The target was a pectinesterase inhibitor domain-containing protein from asterids, possibly a single domain of it. The site was a helical surface with exposed tryptophans among charged and polar side chains.

Target sequence: MARPSLRLLSLTLFILYSADITKSTVPTNFIEASCSATRHPELCVKSLSIHANAIQKNPYILTQTALTVSLALAESTKANMLKLTSIKGLKAPEYGALKDCLDQIDDSVDRLSQSIREIEKLSEAQGEDFMWHKSNVQTWSSSALTDIKTCEEGFSGQTLDGKIKASVQGQVTNVEQLISNALALIKQCEAKH

The binder was a nanobody (VHH) of 126 residues, starting from this sequence: QVQLVESGGGLVQAGGSLRLSCAVSGRTFRINPVGWFRQAPGKEREFVATITPNGDYALYADSVKGRFTISRDTAKNMVFLQMNSLKIEDTALYYCAVGRPGGSDGYRLPSDYGYWGQGTQVTVSS

Co-folded model of the target and the binder:
């Protein structure tokens, strides 16, 4: 028998954790089913499940949330790259790759912002207007994805291996994967009855 | 710098056909809708048709639905308006325009468009 306070603390944490997990799993069935068709289903579920209460079973809120999470990471990635452009000892090829990527991320942020606003219009649309808005959301989100892929490719190859590449590569890949998932979720959106 | 040049207007008999072309330069073309508007003398500029950036969906004014078809060739930076079964009421100066980000639902308003051509005249005779 260990100390009573440790056992009480462990039991309390287990009860609270179990209750939180139970509440999360009931509303996440819709998220899990929707994410199963994405290229990165585990990331899709992980990134969206903390928003399960807001999403419920609404595919438009699901998709808008996926785009919003992508935008937030893109903005955080941009902020980190801006800091890196000012460090001492930055090599000219590294500076060039950062600046090129910052231009791509700026455009990607604009396209994601357009897409987020257009999802609201899509959720209210019917008939040909629905298809019009869905096509726009897909176009703008795809453009945002292409921007991030161009940034990621700009750091490819061994000539840029180093601390700068190591600092940004994971974040850029994560932004790419989040936008890719959001695109798959947009494709699943269908007009309301 | 976005430039739009319309062509293909002219005189045509009622019931006839014309095909308008719009050459669009600049990066804005590839990511924004493109529309056609028309203006008869003494009237306000009127929405005719608009098309998504990738060309897969279009919206039309009720007065032209079934008679006019908008299309685009993204590789050639061209937008087209095929006008069939023309009526005297279709007589107008026709403009193409490139949409601005954040336009209204369906991009049916002139305020949804940031760049305009000079127009091409279509005259339908009886």

Numbering runs sequentially along each chain and follows no antibody scheme. All structures and binding outcomes were computed, and none was checked by experiment.

In the starting model, the binder's CDR1 lay against target D107, R111 and W140, and its CDR2 covered target E128, M131, W132, S135 and T139. CDR3 reached target Q114, K121, D129, W132 and H133. Each mutant was built on the running best and compared with it.

## Mutant 1: D112S

Binder D112, in CDR3, had no stable contact with the target. The binder with D112S was predicted to be a stronger hit than the starting design and became the running best. The serine made no stable contact either, so the contacts did not explain the gain. Removing the charge may have changed how the loop settled.

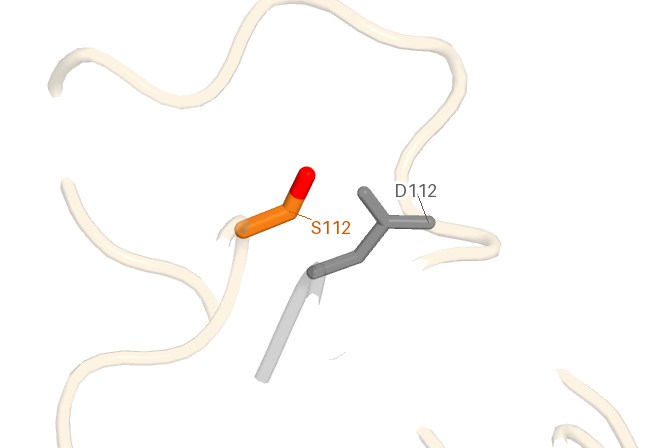
D112S, with no target residue near enough to draw; close-ups show the old side chain in gray, the new one in orange and target residues in blue. Throughout, dashed lines are the polar contacts of just the one model drawn; a bond that most other predictions lack is treated as absent in the text.

## Mutant 2: R100K+D105S+G106F

In CDR3, binder R100 and D105 had no stable target contacts, and G106 grazed target W132 and H133. Predicted binding was greatly weakened relative to the running best, and the mutant was dropped. S105 packed against target K121, while K100 and F106 found no steady partner. Replacing a flexible glycine with a bulky ring may have strained the loop, though that mutation was not isolated.

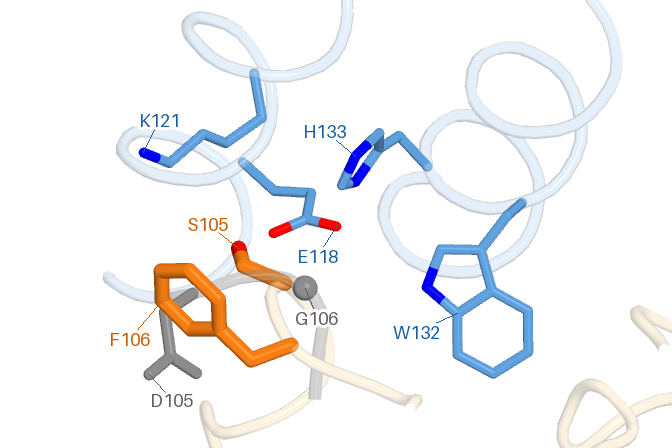
D105S and G106F, with target E118, K121, W132 and H133.

## Mutant 3: D105S+G106F+Y107A

Two of those CDR3 mutations were combined with one at binder Y107, which packed against target W132 and W140. As a variant of the running best, this was predicted to be a weaker binder and was not kept. A107 held only target W132, F106 lay against target K121, and S105 brushed target E118, W132 and H133. The new phenylalanine contact apparently did not make up for the combined changes to the loop.

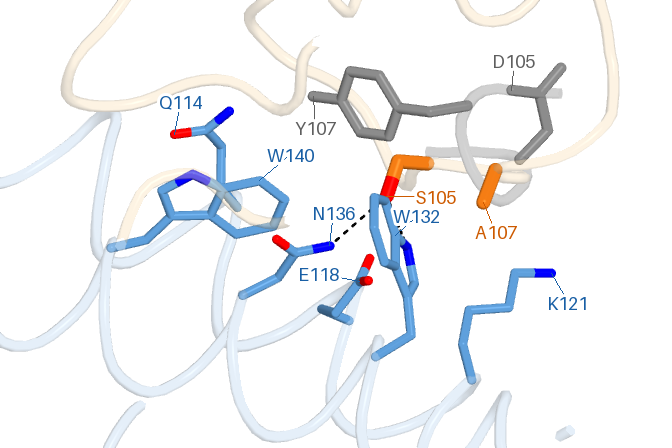
Y107A and D105S, with target Q114, E118, K121, W132, N136 and W140.

## Mutant 4: D105S

Binder D105, which had no lasting target contact in the running best, was now mutated alone. With D105S swapped in, the nanobody ended up a weaker predicted binder, and the running best stood. S105 had no lasting contact either, leaving the loss unexplained. This mutation may have contributed to the previous two results.

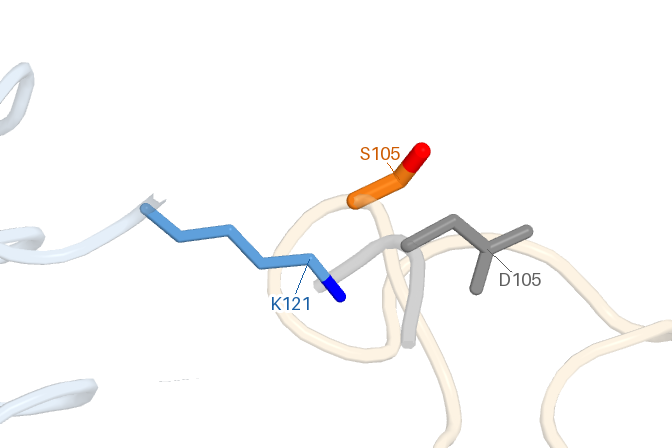
D105S, with target K121.

## Mutant 5: Y57I+D105S+Y107A

Binder Y57, in CDR2, rested on target M131, W132 and S135. In CDR3, D105 had no steady partner and Y107 rested on target W132 and W140. This variant was predicted to be a stronger binder than the running best, and all three mutations were carried forward alongside D112S.

I57 kept target M131 and W132, A107 kept target W132, and S105 grazed target K121. The backbone of binder G102 gained a hydrogen bond to target R117. Trimming the two tyrosines may have let the loops settle differently around the tryptophan, but no single mutation could be credited.

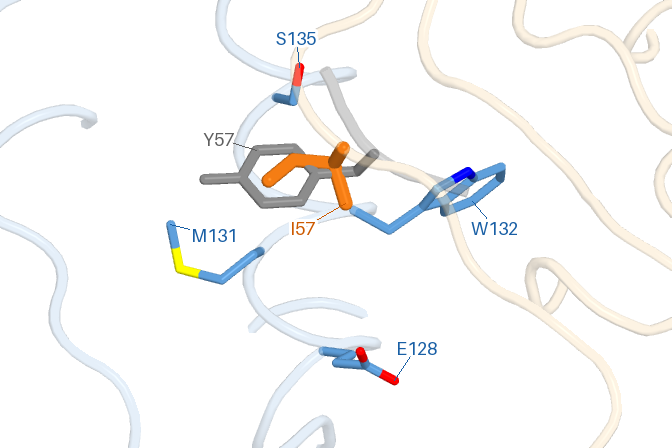
Y57I, with target E128, M131, W132 and S135.

## Mutant 6: R100Y

Binder R100, in CDR3, only brushed target Q114. Compared with the running best, R100Y produced much looser predicted binding and was discarded. Y100 packed against target W140, and the pose shifted, with binder S104 now meeting target E128 and hydrogen bonding to target D129. Three links were lost: binder N32 to target Q114, binder G102 to target R117, and the salt bridge from binder K65 to target E128. Accommodating the ring probably cost more than its packing returned.

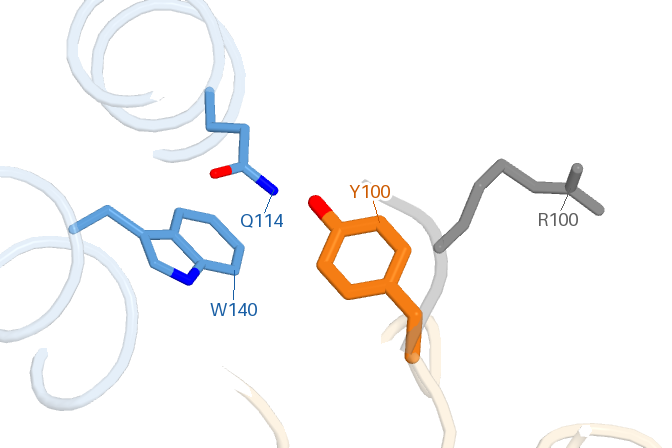
R100Y, with target Q114 and W140.

## Mutant 7: L59H+G102K+G106D

Binder L59, in CDR2, packed against target E128 and W132. In CDR3, G102 made its backbone hydrogen bond to target R117, and G106 grazed target H133. The binder with these mutations was predicted to be a far weaker hit than the running best and was dropped.

H59 kept both partners, but K102 only brushed target Q114 and D106 had no stable contact. The bond to target R117 was gone, as was that from binder N32 to target Q114. Losing two glycines may have distorted CDR3, although a more polar residue at 59 could also have mattered.

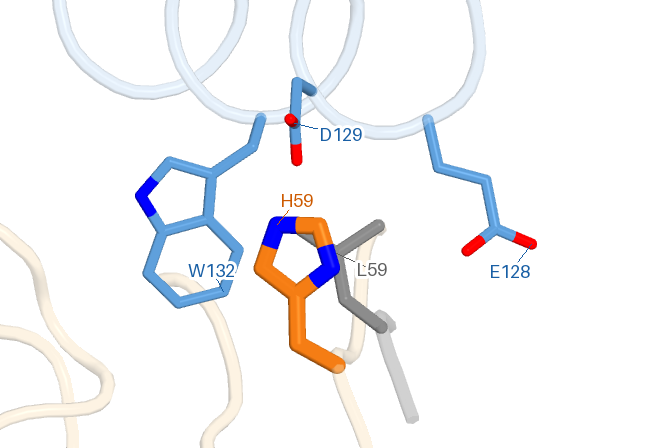
L59H, with target E128, D129 and W132.

## Mutant 8: S104L

Binder S104, in CDR3, lightly touched target E118 and K121. Predicted binding for S104L was sharply weakened relative to the running best, which stayed in place. The mutant could not be positioned on the target with confidence, so its contacts were unknown. A larger, hydrophobic side chain may have suited this charged neighborhood poorly.

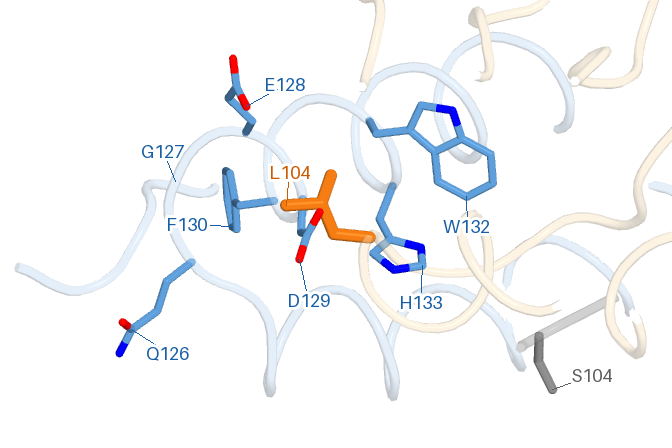
S104L laid onto the earlier design's pose, with target E128, D129, F130, W132 and H133 among the residues drawn.

## Mutant 9: G103Y

Binder G103, in CDR3, skimmed target Q114, E118 and W140. As a variant of the running best, G103Y was expected to bind more weakly and was not kept. The tyrosine found no steady partner. Having no side chain probably helped glycine bring the backbone close to the target.

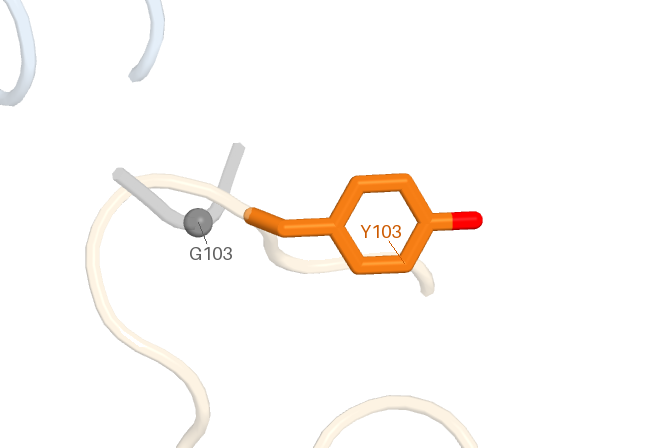
G103Y, with no target residue near enough to draw.

## Mutant 10: S105D+A107Y+S112D

These CDR3 reversions left Y57I as the only difference from the start. Binder S105 had grazed target K121, A107 had packed against target W132, and S112 had no stable contact. Swapping in all three gave a weaker predicted binder, and the running best stood.

D105 hydrogen bonded to target H133, Y107 packed against target W132, and D112 stayed unpaired. The backbone of binder G103 bonded to target K121, while binder N32 and G102 lost their bonds to target Q114 and R117. This trade appeared unfavorable, and Y57I alone did not reproduce the accumulated gain.

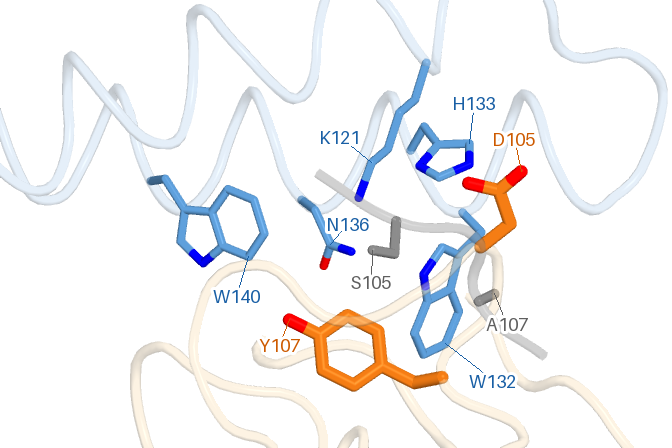
A107Y and S105D, with target K121, W132, H133, N136 and W140.

## Mutant 11: I31A

Binder I31, in CDR1, packed against target R111 and made a backbone hydrogen bond to target W140. The I31A variant was a weaker predicted binder than the running best and was dropped. Alanine kept the backbone bond but no longer reached the arginine. A methyl group may have been too small to support this part of the interface.

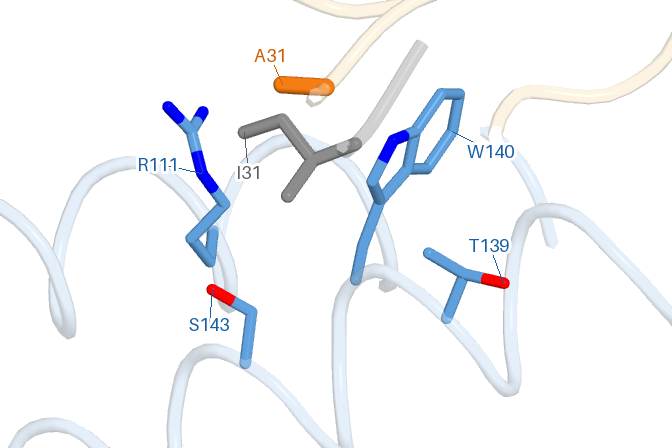
I31A, with target R111, T139, W140 and S143.

## Mutant 12: I31L+D56H+P101Y

Binder I31 contacted target R111 and W140, D56 in CDR2 hydrogen bonded to target S135, and P101 in CDR3 brushed target Q114. Compared with the running best, these mutations produced looser predicted binding and were not kept.

L31 retained both contacts and added target S143. Y101 packed against target R111 and Q114, with a backbone bond to the latter. However, H56 had no stable contact, and binder N54 also lost its bond to target S135. Losing both bonds to that serine plausibly outweighed the added packing.

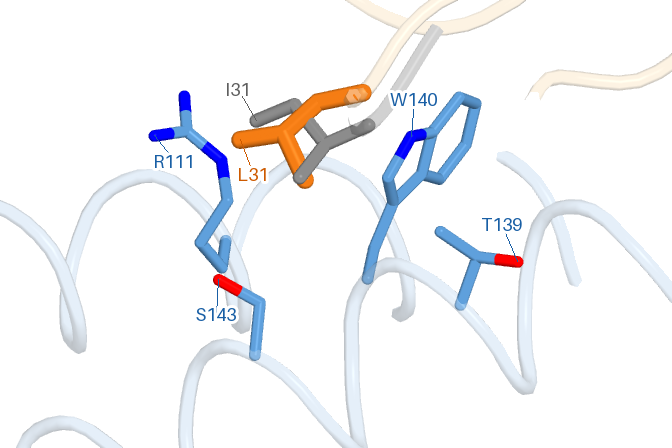
I31L, with target R111, T139, W140 and S143.

## Mutant 13: R108Y

Binder R108, in CDR3, formed a salt bridge with target D129. The binder with R108Y was predicted to be a weaker hit than the running best and was discarded. Y108 packed against the same aspartate and hydrogen bonded to it, while binder N32 lost its bond to target Q114. A neutral hydroxyl was probably a poorer partner for the carboxylate than a positive charge.

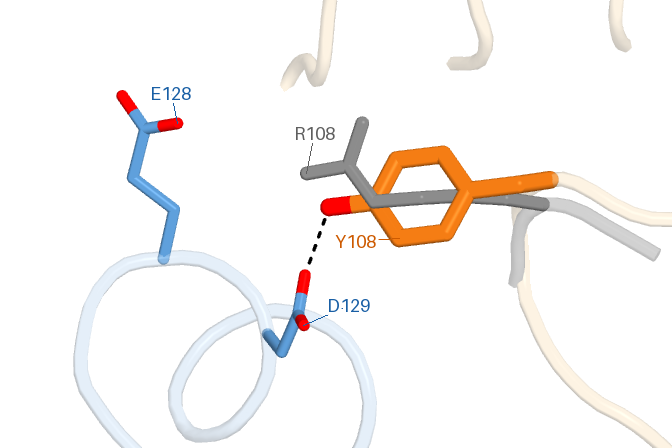
R108Y, with target E128 and D129.

## Mutant 14: I31V

Binder I31, with its packing against target R111 and backbone bond to target W140, was changed again. Predicted binding for I31V was about unchanged relative to the running best, which was retained. Like alanine, valine kept the bond and lost the packing, so the arginine contact alone could not explain the I31A result. A branched hydrophobic side chain may instead have helped to shape CDR1.

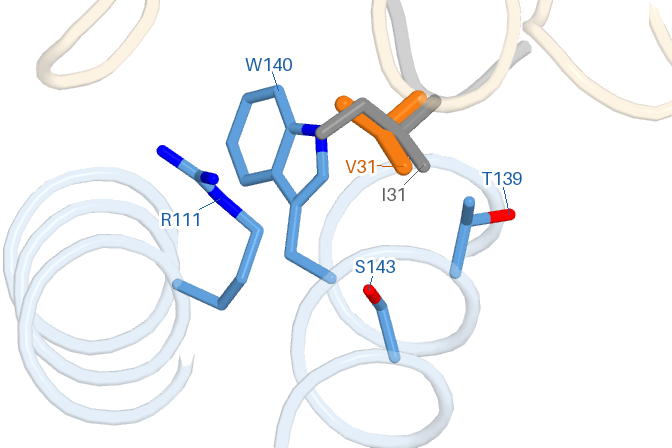
I31V, with target R111, T139, W140 and S143.

## Mutant 15: I57M+A58G+G103S

In CDR2, binder I57 lay against target M131 and W132, and A58 grazed target E128. G103, in CDR3, skimmed target Q114, E118 and W140. As a variant of the running best, this was predicted to bind far more weakly and was dropped.

M57 kept both partners and added target E128, but G58 and S103 had no stable contacts, and binder N32 lost its bond to target Q114. A looser CDR2 or a more constrained CDR3 could each have been responsible.

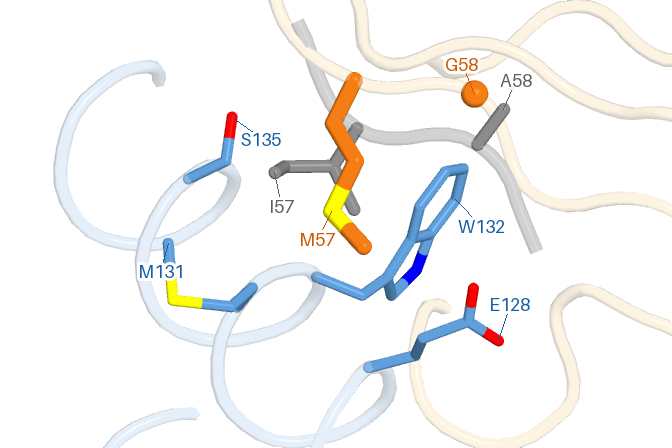
I57M and A58G, with target E128, M131, W132 and S135.

## Mutant 16: L59A

Binder L59, in CDR2, packed against target E128 and W132. With L59A swapped in, the nanobody ended up a much weaker predicted binder, and the running best stood. Alanine held neither residue. The salt bridge from binder K65 to target E128 and the bond from binder N32 to target Q114 also disappeared. Leucine probably both covered the tryptophan and steadied the surrounding interface.

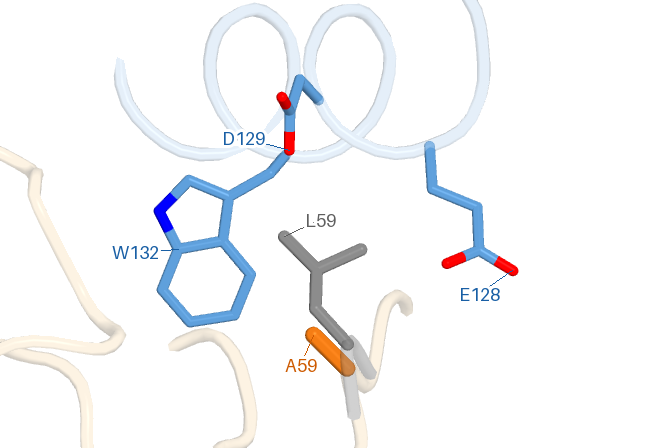
L59A, with target E128, D129 and W132.

## Mutant 17: D56M

Binder D56, in CDR2, hydrogen bonded to target S135. The D56M variant was a far weaker predicted binder than the running best and was discarded. Methionine made no stable contact. Binder I31 gained packing against target T139, but binder N54 and N32 lost their bonds to target S135 and Q114. Since the N54 bond also vanished in the mutant carrying D56H, the aspartate probably organized this turn as well as accepting a hydrogen bond.

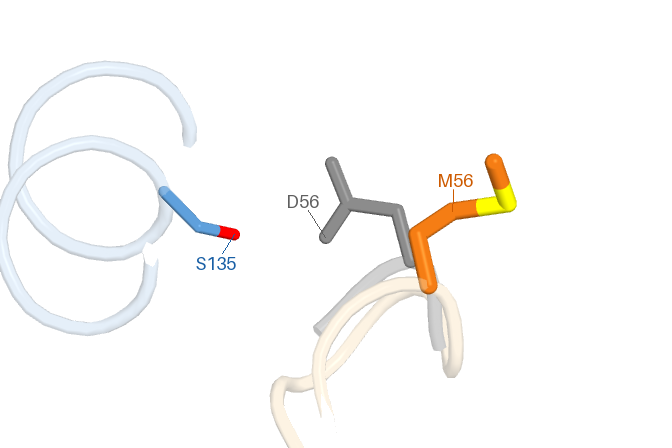
D56M, with target S135.

## Mutant 18: I57Y+R100K+S105D

Binder I57, in CDR2, packed against target M131 and W132, while R100 and S105, in CDR3, grazed target Q114 and K121 respectively. Compared with the running best, these mutations produced roughly equivalent predicted binding and were not carried forward.

Y57 lay against target M131 and S135, and K100 and D105 kept the same light contacts. I57 and S105 were therefore dispensable in this combination. That hinted that Y107A mattered in mutant 5, although it was never tested alone.

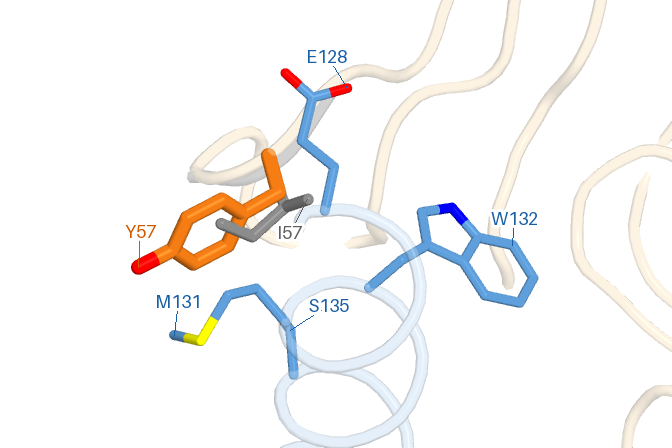
I57Y, with target E128, M131, W132 and S135.

## The final design

The overall best was mutant 5, which differed from the start by Y57I+D105S+Y107A+D112S. It was predicted to bind far better than the starting design, with moderate confidence in the modelled interface.

Final sequence: QVQLVESGGGLVQAGGSLRLSCAVSGRTFRINPVGWFRQAPGKEREFVATITPNGDIALYADSVKGRFTISRDTAKNMVFLQMNSLKIEDTALYYCAVGRPGGSSGARLPSSYGYWGQGTQVTVSS

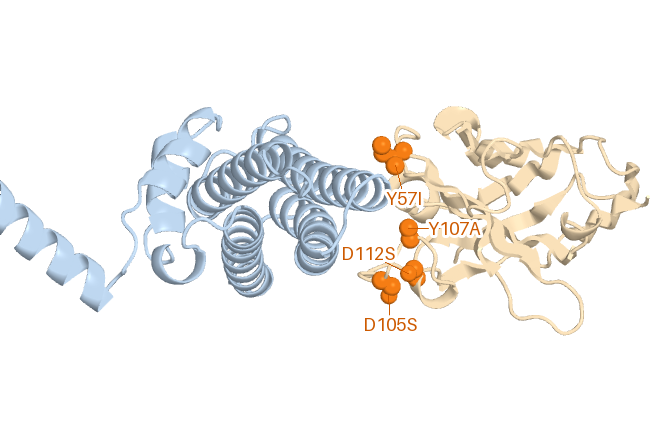
The whole final complex, with the target in pale blue, the binder in pale orange and the side chains that differ from the start as orange spheres.

## What the target wants

The predictions favored close packing around target W132, supplied by binder P33, T50, T52, I57, L59 and A107. Position 59 did much better with leucine than alanine, whereas 57 accepted isoleucine or tyrosine in the combinations tried. The best designs had alanine at 107. At binder position 31, beside target R111 and W140, isoleucine and valine served about equally and alanine fell short.

Around this packing, the predictions favored matched polar partners: binder D56 and N54 for target S135, and positively charged binder R108 and K65 for target D129 and E128. Hydrogen bonds from binder N32 to target Q114 and from the binder G102 backbone to target R117 completed the interface. The N32 bond was missing from many of the weaker mutants.

In CDR3, the predictions favored small residues from 102 to 104, glycine at 106, arginine or lysine at 100, and serine over aspartate at 112, though some of this rested on combined mutations. They argued against bulk at 100 in the form of tyrosine, large side chains at 103 and 104, and giving up the aspartate at 56 or the charge at 108. Extra contacts did not reliably help when existing hydrogen bonds or salt bridges were lost.